# Substitutions in a minibinder against a Thermococcaceae transcription regulator

The target was a transcription regulator from Thermococcaceae.

Target sequence: MKVRDVLDKLDEKQKRTVMQCSETCSMPDLDREVDIHIDDEMIRFLKAISNPLRFRILKLLRDNWMCVCLISKILEQDQTLISHHLRTLKTLNLIDERKEGKMHFYRINRDVLEEYLAKVREGLV

Starting minibinder sequence: GREEKIRAYEEWQERMIARQARKAEEVKAEVRRQGGGEGARERLERLLDEAFPEDDEEALAFFLAYLAVLA

Co-folded model of the target and the binder:
Amino acid sequence: MKVRDVLDKLDEKQKRTVMQCSETCSMPDLDREVDIHIDDEMIRFLKAISNPLRFRILKLLRDNWMCVCLISKILEQDQTLISHHLRTLKTLNLIDERKEGKMHFYRINRDVLEEYLAKVREGLV
Amino acid sequence: GREEKIRAYEEWQERMIARQARKAEEVKAEVRRQGGGEGARERLERLLDEAFPEDDEEALAFFLAYLAVLA
Repeated sequence: MKVRDVLDKLDEKQKRTVMQCSETCSMPDLDREVDIHIDDEMIRFLKAISNPLRFRILKLLRDNWMCVCLISKILEQDQTLISHHLRTLKTLNLIDERKEGKMHFYRINRDVLEEYLAKVREGLV
Repeated sequence: GREEKIRAYEEWQERMIARQARKAEEVKAEVRRQGGGEGARERLERLLDEAFPEDDEEALAFFLAYLAVLA
């Protein structure tokens, strides 16, 4: 599949977005062959971490178990919004949950994260 | 240059986070208008799922552009 074939599939809003990004980098050769097959799980992972608030949550949870209250205070965000993002990350298996008493603590699921990082590395490197 | 692209991404991040905070407040206000009691939590969660889907094409595009700058 050539680059021009991919660009021809974009709608006008998407084309404008690409043009904005390309003003600061070189456009690729339109006749260049590209392999754009992407593992659906890799895309799902990238979409999950692309949300700025979810990414910041993951950075906090990298090395520590934390409750929603502490996460909310550190990030200066509403606890309801943080809880929502934690549910999203939990559904995607990117974080573990541990209950101690009535408190819920979260931390990155290292096995899942490493699996996704390995897939990204293999696909890009 | 590279520093300008990083700064633009960081500015976009702050705008996106502020948008999420405002939208979360709007969702909470709507649930309160509909009345508390039974089902309010389920309505809140559903409205939050609609407001903040698992993915966001804009966020993904900006994130990928940022990774390209770092490479």

All structures and binding outcomes here were predicted by computation, and none was measured experimentally.

## Ala59→Leu

Ala59, in the binder's second helix, rested against the target's Ser50 and was replaced by leucine. The calculation rated this mutant about level with the starting design, which remained the running best.

Leu59 reached beyond Ser50 to the target's Asn51 and Pro52. Elsewhere, binder Ile17 gained contact with target Leu53, while binder Met16 lost contact with Pro52. The gains and the loss may have offset one another.

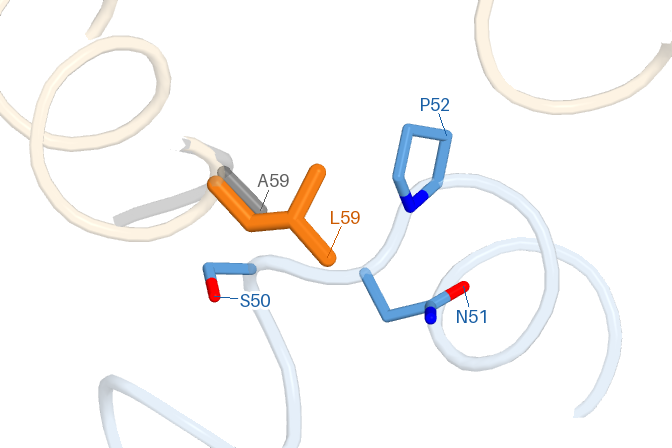
Ala59→Leu, with the old side chain in gray, the new one in orange, and target Ser50, Asn51 and Pro52 in blue. Dashes in these pictures mark polar contacts in a single prediction; a bond that most other predictions lack is treated as absent in the text.

## Ala24→Val

In the binder's first helix, Ala24 touched only the target's Leu81. Its replacement by valine was favored by the calculation, and this mutant became the running best.

Val24 lay against target Asp78, Thr80 and Leu81, and binder Gln20 also came to touch Leu81. The two added methyl groups probably filled space that alanine had left open.

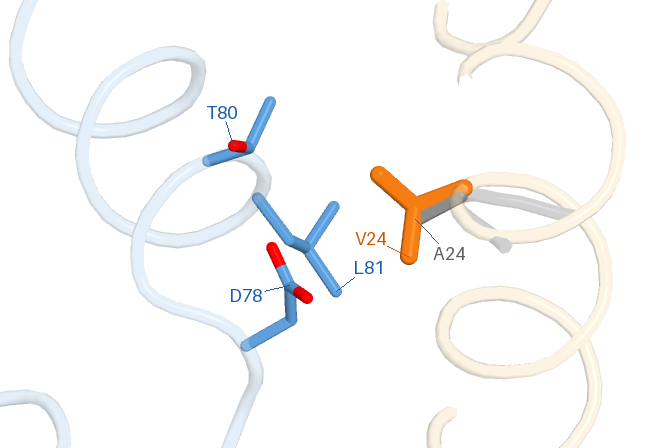
Ala24→Val beside target Asp78, Thr80 and Leu81.

## Met16→Leu/Gln20→Leu

Two first-helix residues became leucine: Met16, which lay on target Pro52, and Gln20, which hydrogen-bonded to target Asn51 and His85 and touched Leu81. The calculation strongly disfavored the pair, and neither was kept.

The mutant could not be placed reliably on the target, so its contacts were unknown. Leucine's side chain cannot form hydrogen bonds, making the loss of Gln20 a plausible cause, although the change at position 16 may have contributed.

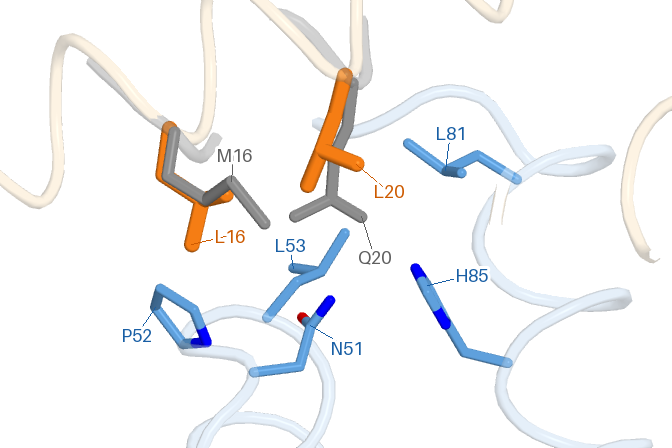
Met16→Leu/Gln20→Leu laid onto the earlier design's pose, with target Asn51, Pro52, Leu53, Leu81 and His85.

## Glu25→Asp/Leu48→Lys

Binder Glu25, close to the like-charged target Asp78, was shortened to aspartate, while Leu48, a second-helix residue against target His84, became lysine. This mutant was heavily disfavored and was discarded.

Asp25 remained near Asp78, and Lys48 still touched His84, adding a backbone hydrogen bond. However, binder Ile17 lost its packing against target Arg56, binder Asp55 its packing against target Lys47, and binder Gln20 its hydrogen bond to target Asn51. These scattered losses suggested a shifted fit that could not be assigned to either substitution alone.

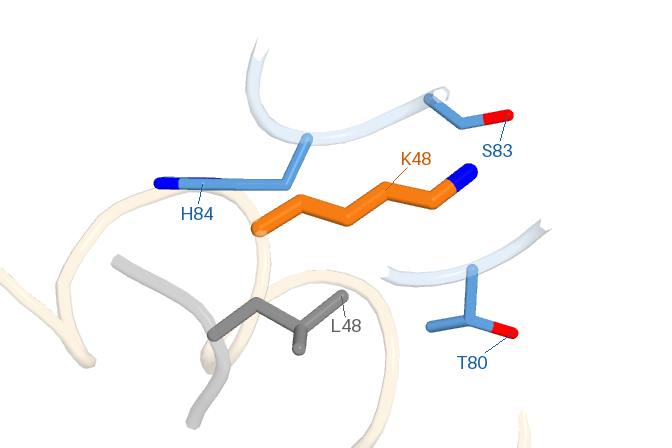
Leu48→Lys with target Thr80, Ser83 and His84.

## Glu14→Asp

Glu14, in the binder's first helix, formed a salt bridge with target Arg56. Shortening it to aspartate was neither favored nor disfavored, and the running best stood.

Asp14 made the same salt bridge, presumably because the long, flexible arginine could meet either acid.

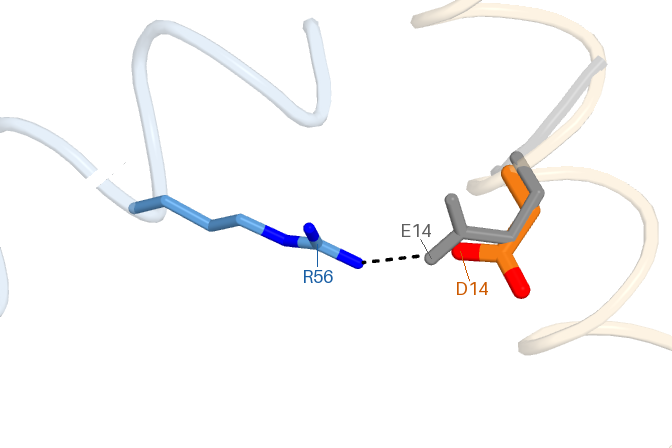
Glu14→Asp opposite target Arg56.

## Met16→Phe

Phenylalanine replaced binder Met16, whose target partner was Pro52. The calculation favored the change, and Phe16 joined Val24 in the running best.

The ring covered target Asn51 as well as Pro52. Binder Ile17 gained contact with target Leu53, and binder Glu54 a backbone hydrogen bond to target Arg54, although binder Gln20 lost its bond to Asn51 and its contact with target Leu81. Aromatic rings often stack well on proline, and the broader packing probably outweighed those losses.

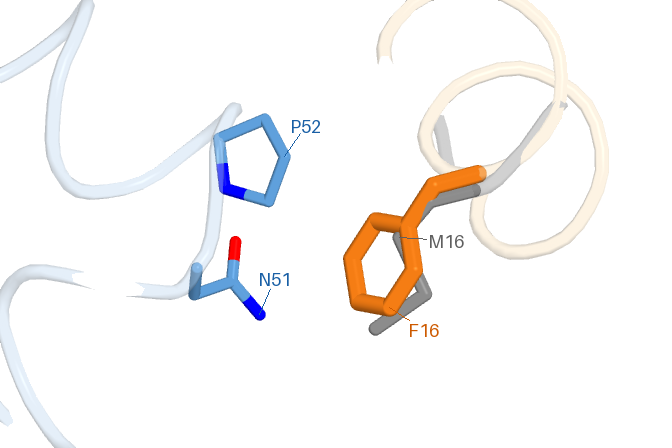
Met16→Phe with target Asn51 and Pro52.

## Glu14→Leu

Binder Glu14, the salt-bridge partner of target Arg56, was next changed to leucine. The calculation showed no real preference, so glutamate stayed.

Leu14 only grazed Arg56. Since the acid could be shortened or removed with little effect, its salt bridge apparently added little to predicted binding.

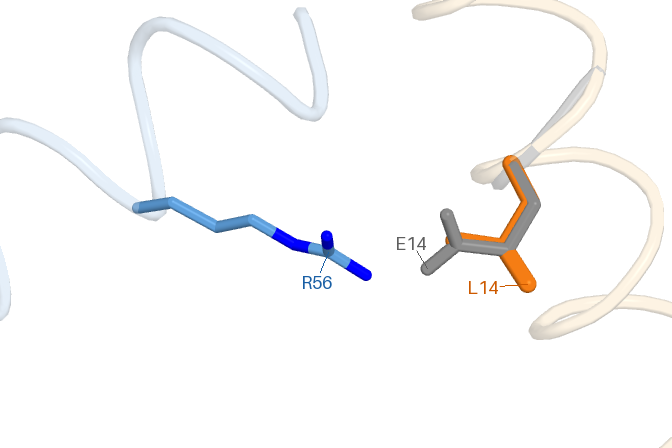
Glu14→Leu near target Arg56.

## Val24→Ala

Binder Val24, in contact with target Asp78, Thr80 and Leu81, was returned to alanine. The reversal was disfavored by the calculation, and valine was retained.

Ala24 reached only Leu81, and a new contact between binder Lys28 and Thr80 evidently did not compensate. Valine's extra bulk therefore seemed useful with either methionine or phenylalanine at position 16.

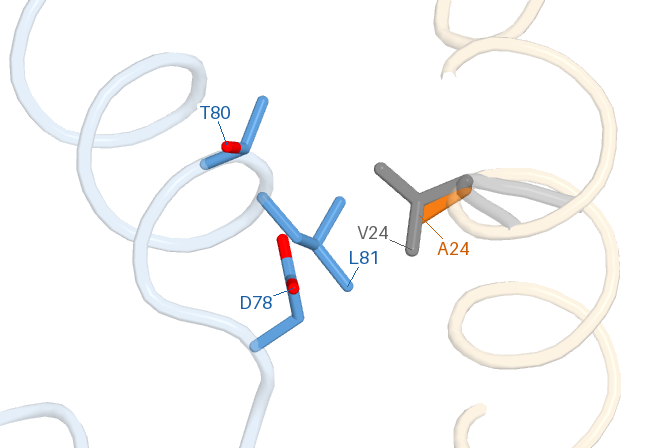
Val24→Ala with target Asp78, Thr80 and Leu81.

## Phe16→Ile/Glu45→Gln

Isoleucine replaced binder Phe16, which covered target Asn51 and Pro52, and glutamine replaced second-helix Glu45, which just brushed target Arg87. The calculation disfavored this mutant by a wide margin, leaving the running best unchanged.

Gln45 remained at the fringe of Arg87, while Ile16 touched only Pro52. Binder Gln20 regained its bond to Asn51, but binder Leu48 lost contact with target Thr80, and binder Glu54 its backbone bond to target Arg54. Removal of the ring was the likelier cause, though this mutant could not separate the two substitutions.

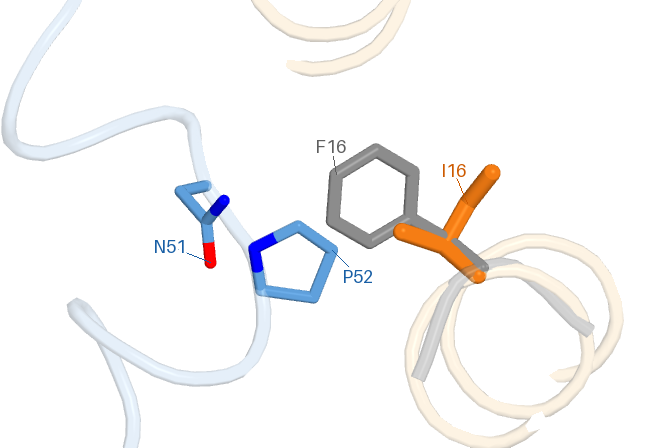
Phe16→Ile beside target Asn51 and Pro52.

## Leu48→Thr

In the running best, Leu48 lay against target Thr80 and His84. Substituting the smaller threonine made little difference to the calculation and was not carried forward.

Thr48 kept both contacts. Binder Gln20, Lys28 and Glu45 gained packing against target Leu81, Asp78 and Arg87, respectively, while binder Glu54 lost its backbone bond to target Arg54. A large hydrophobic side chain thus appeared unnecessary at position 48.

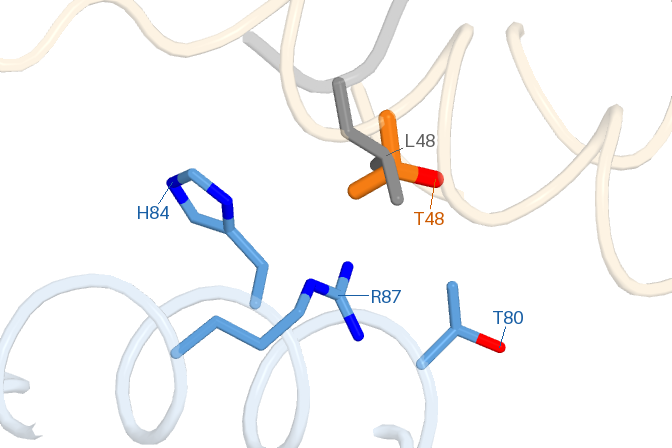
Leu48→Thr with target Thr80, His84 and Arg87.

## Glu54→Ser

Glu54, in the binder's second helix, had a salt bridge to target Arg44, a backbone hydrogen bond to target Arg54 and a contact with target Leu92. A serine there was neither favored nor disfavored, and the running best was kept.

Ser54 preserved only the backbone bond, suggesting that the glutamate side chain's contacts were dispensable.

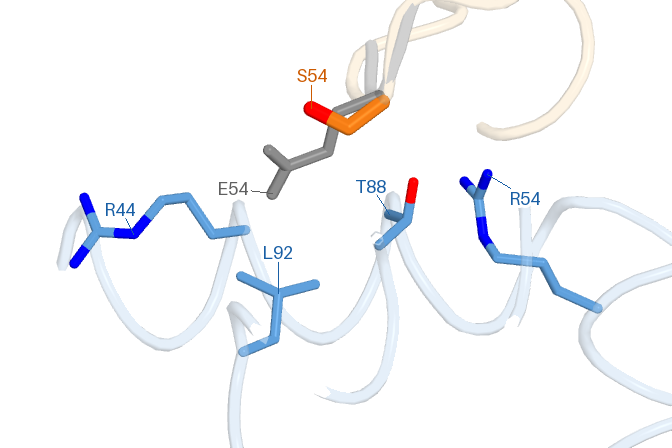
Glu54→Ser with target Arg44, Arg54, Thr88 and Leu92.

## Phe16→Val

Binder Phe16, lying over target Asn51 and Pro52, was changed to valine. The calculation disfavored the mutant, so phenylalanine remained.

Val16 touched Pro52 alone. Binder Ile17 lost target Leu53, and binder Glu54 its backbone bond to target Arg54, while binder Gln20 again bonded to Asn51. This single substitution supported the inference that a small branched side chain could not replace the ring's broad surface, even with that hydrogen bond restored.

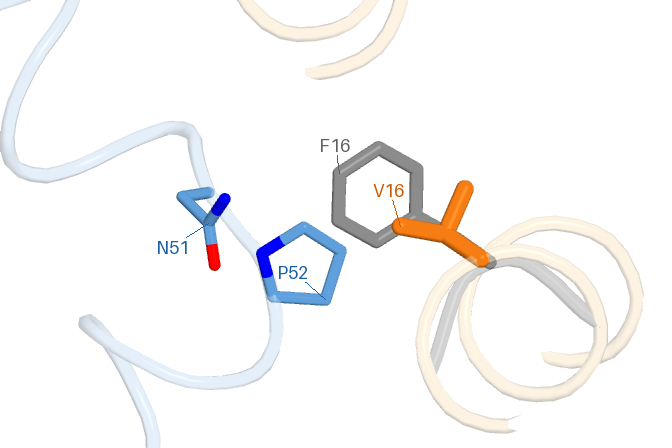
Phe16→Val next to target Asn51 and Pro52.

## Ala59→Ser/Phe63→Val

In the binder's second helix, Ala59, touching target Ser50, became serine, and Phe63, touching target Ile49 and Ser50, became valine. The combination was strongly disfavored by the calculation and was dropped.

Ser59 kept its contact with Ser50 and added a hydrogen bond to it, but Val63 reached only Ser50. Lost hydrophobic packing against Ile49 was a likely cost, although placing a hydroxyl in the interface may also have carried a penalty.

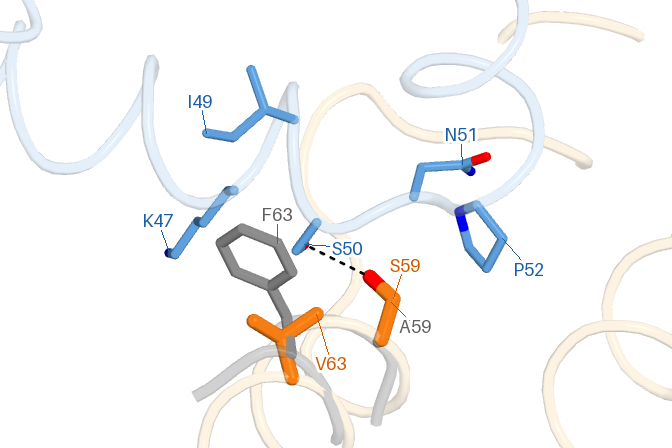
Ala59→Ser/Phe63→Val with target Lys47, Ile49, Ser50, Asn51 and Pro52.

## Glu25→Ala/Asp56→Glu

Binder Glu25, still near the negative charge of target Asp78, became alanine, and second-helix Asp56, which had no consistent target partner, was lengthened to glutamate. The calculation favored this mutant, and both substitutions entered the running best.

Ala25 made no lasting contact, whereas Glu56 formed a hydrogen bond to target Asn51 and a salt bridge with target Arg54. Binder Gln20 recovered its bond to Asn51 and its contact with target Leu81. In exchange, binder Leu48 lost target Thr80, binder Phe52 its backbone bond to target His84, and binder Glu54 its salt bridge to target Arg44. Relief of charge repulsion and the longer acid's reach could each have helped, but neither was tested alone.

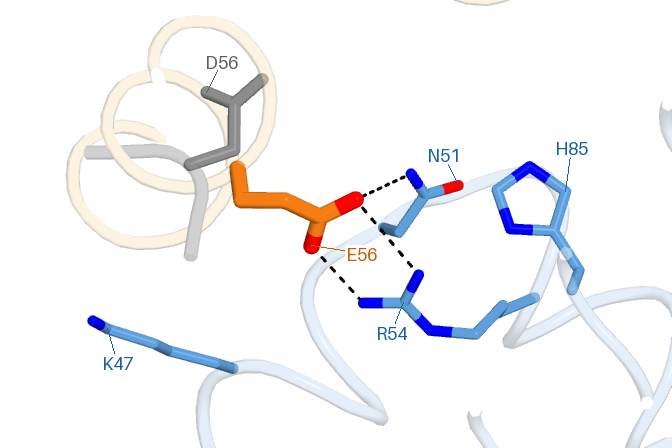
Asp56→Glu with target Lys47, Asn51, Arg54 and His85.

## Gly36→Leu

Gly36, in a binder loop with no stable target contact, was replaced by leucine. The calculation was essentially indifferent, and glycine stayed.

Leu36 also found no partner, probably because the loop lay too far from the target.

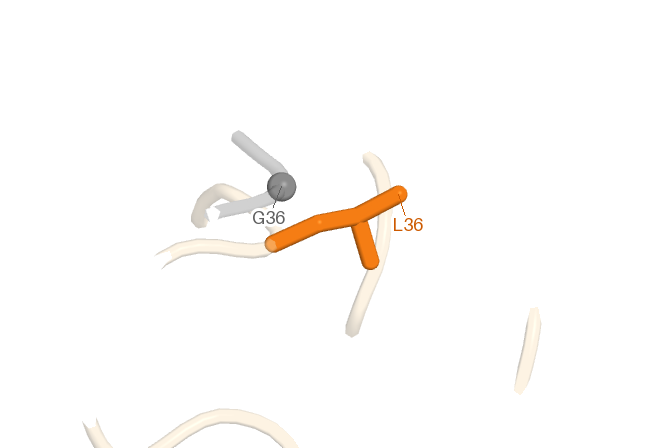
Gly36→Leu, with no target residue close enough to be drawn.

## Leu44→Glu

Leu44, in the binder's second helix, leaned on target Thr80. With glutamate in its place, the mutant came out about even with the running best and was not adopted.

Glu44 still touched Thr80, and binder Glu45 gained contact with target Arg87. Glutamate's methylene groups may have supplied what little packing this site needed.

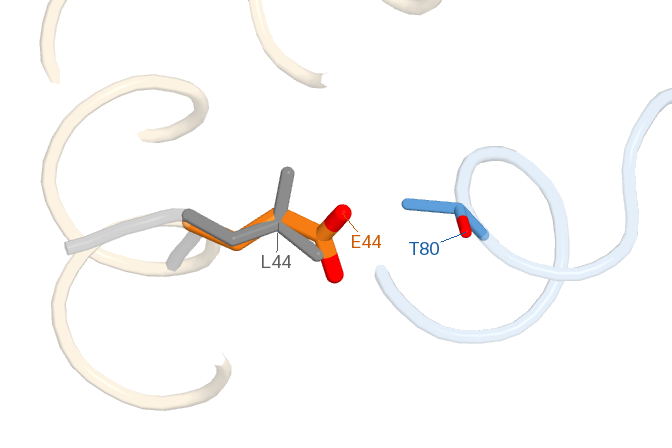
Leu44→Glu beside target Thr80.

## Met16→Phe/Ala24→Val/Glu25→Ala/Asp56→Glu

The best design overall carried these four substitutions. It was strongly favored over the starting design, and its interface was predicted with confidence.

Final sequence: GREEKIRAYEEWQERFIARQARKVAEVKAEVRRQGGGEGARERLERLLDEAFPEDEEEALAFFLAYLAVLA

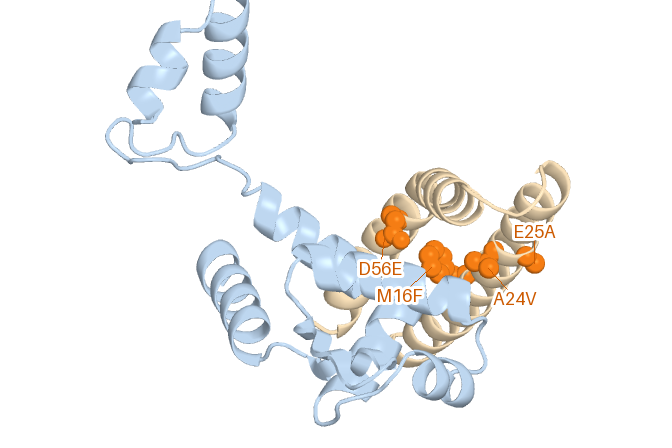
The final complex, with the target in pale blue, the binder in pale orange, and side chains that differ from the start as orange spheres.

The predictions favored a binder that covered two target patches, one around Ile49 to Arg54 and another from Asp78 to His85. The clearest preferences were an aromatic ring at binder position 16, over target Asn51 and Pro52, and valine rather than alanine at 24, against target Asp78, Thr80 and Leu81. Paired substitutions gave less direct support for a hydrogen-bonding glutamine at 20, a large hydrophobic residue at 63, and an uncharged residue at 25 combined with glutamate at 56. Binder Trp12, Ile17, Phe52 and Leu60 supplied further packing but were never varied.

The predictions argued against small branched residues at 16 and, less certainly, against leucine at 20, valine at 63, lysine at 48 and an acid at 25 near target Asp78. Single substitutions at binder positions 14, 36, 44, 54 and 59, like threonine at 48, changed little, so an added contact or an existing salt bridge did not by itself mean stronger predicted binding.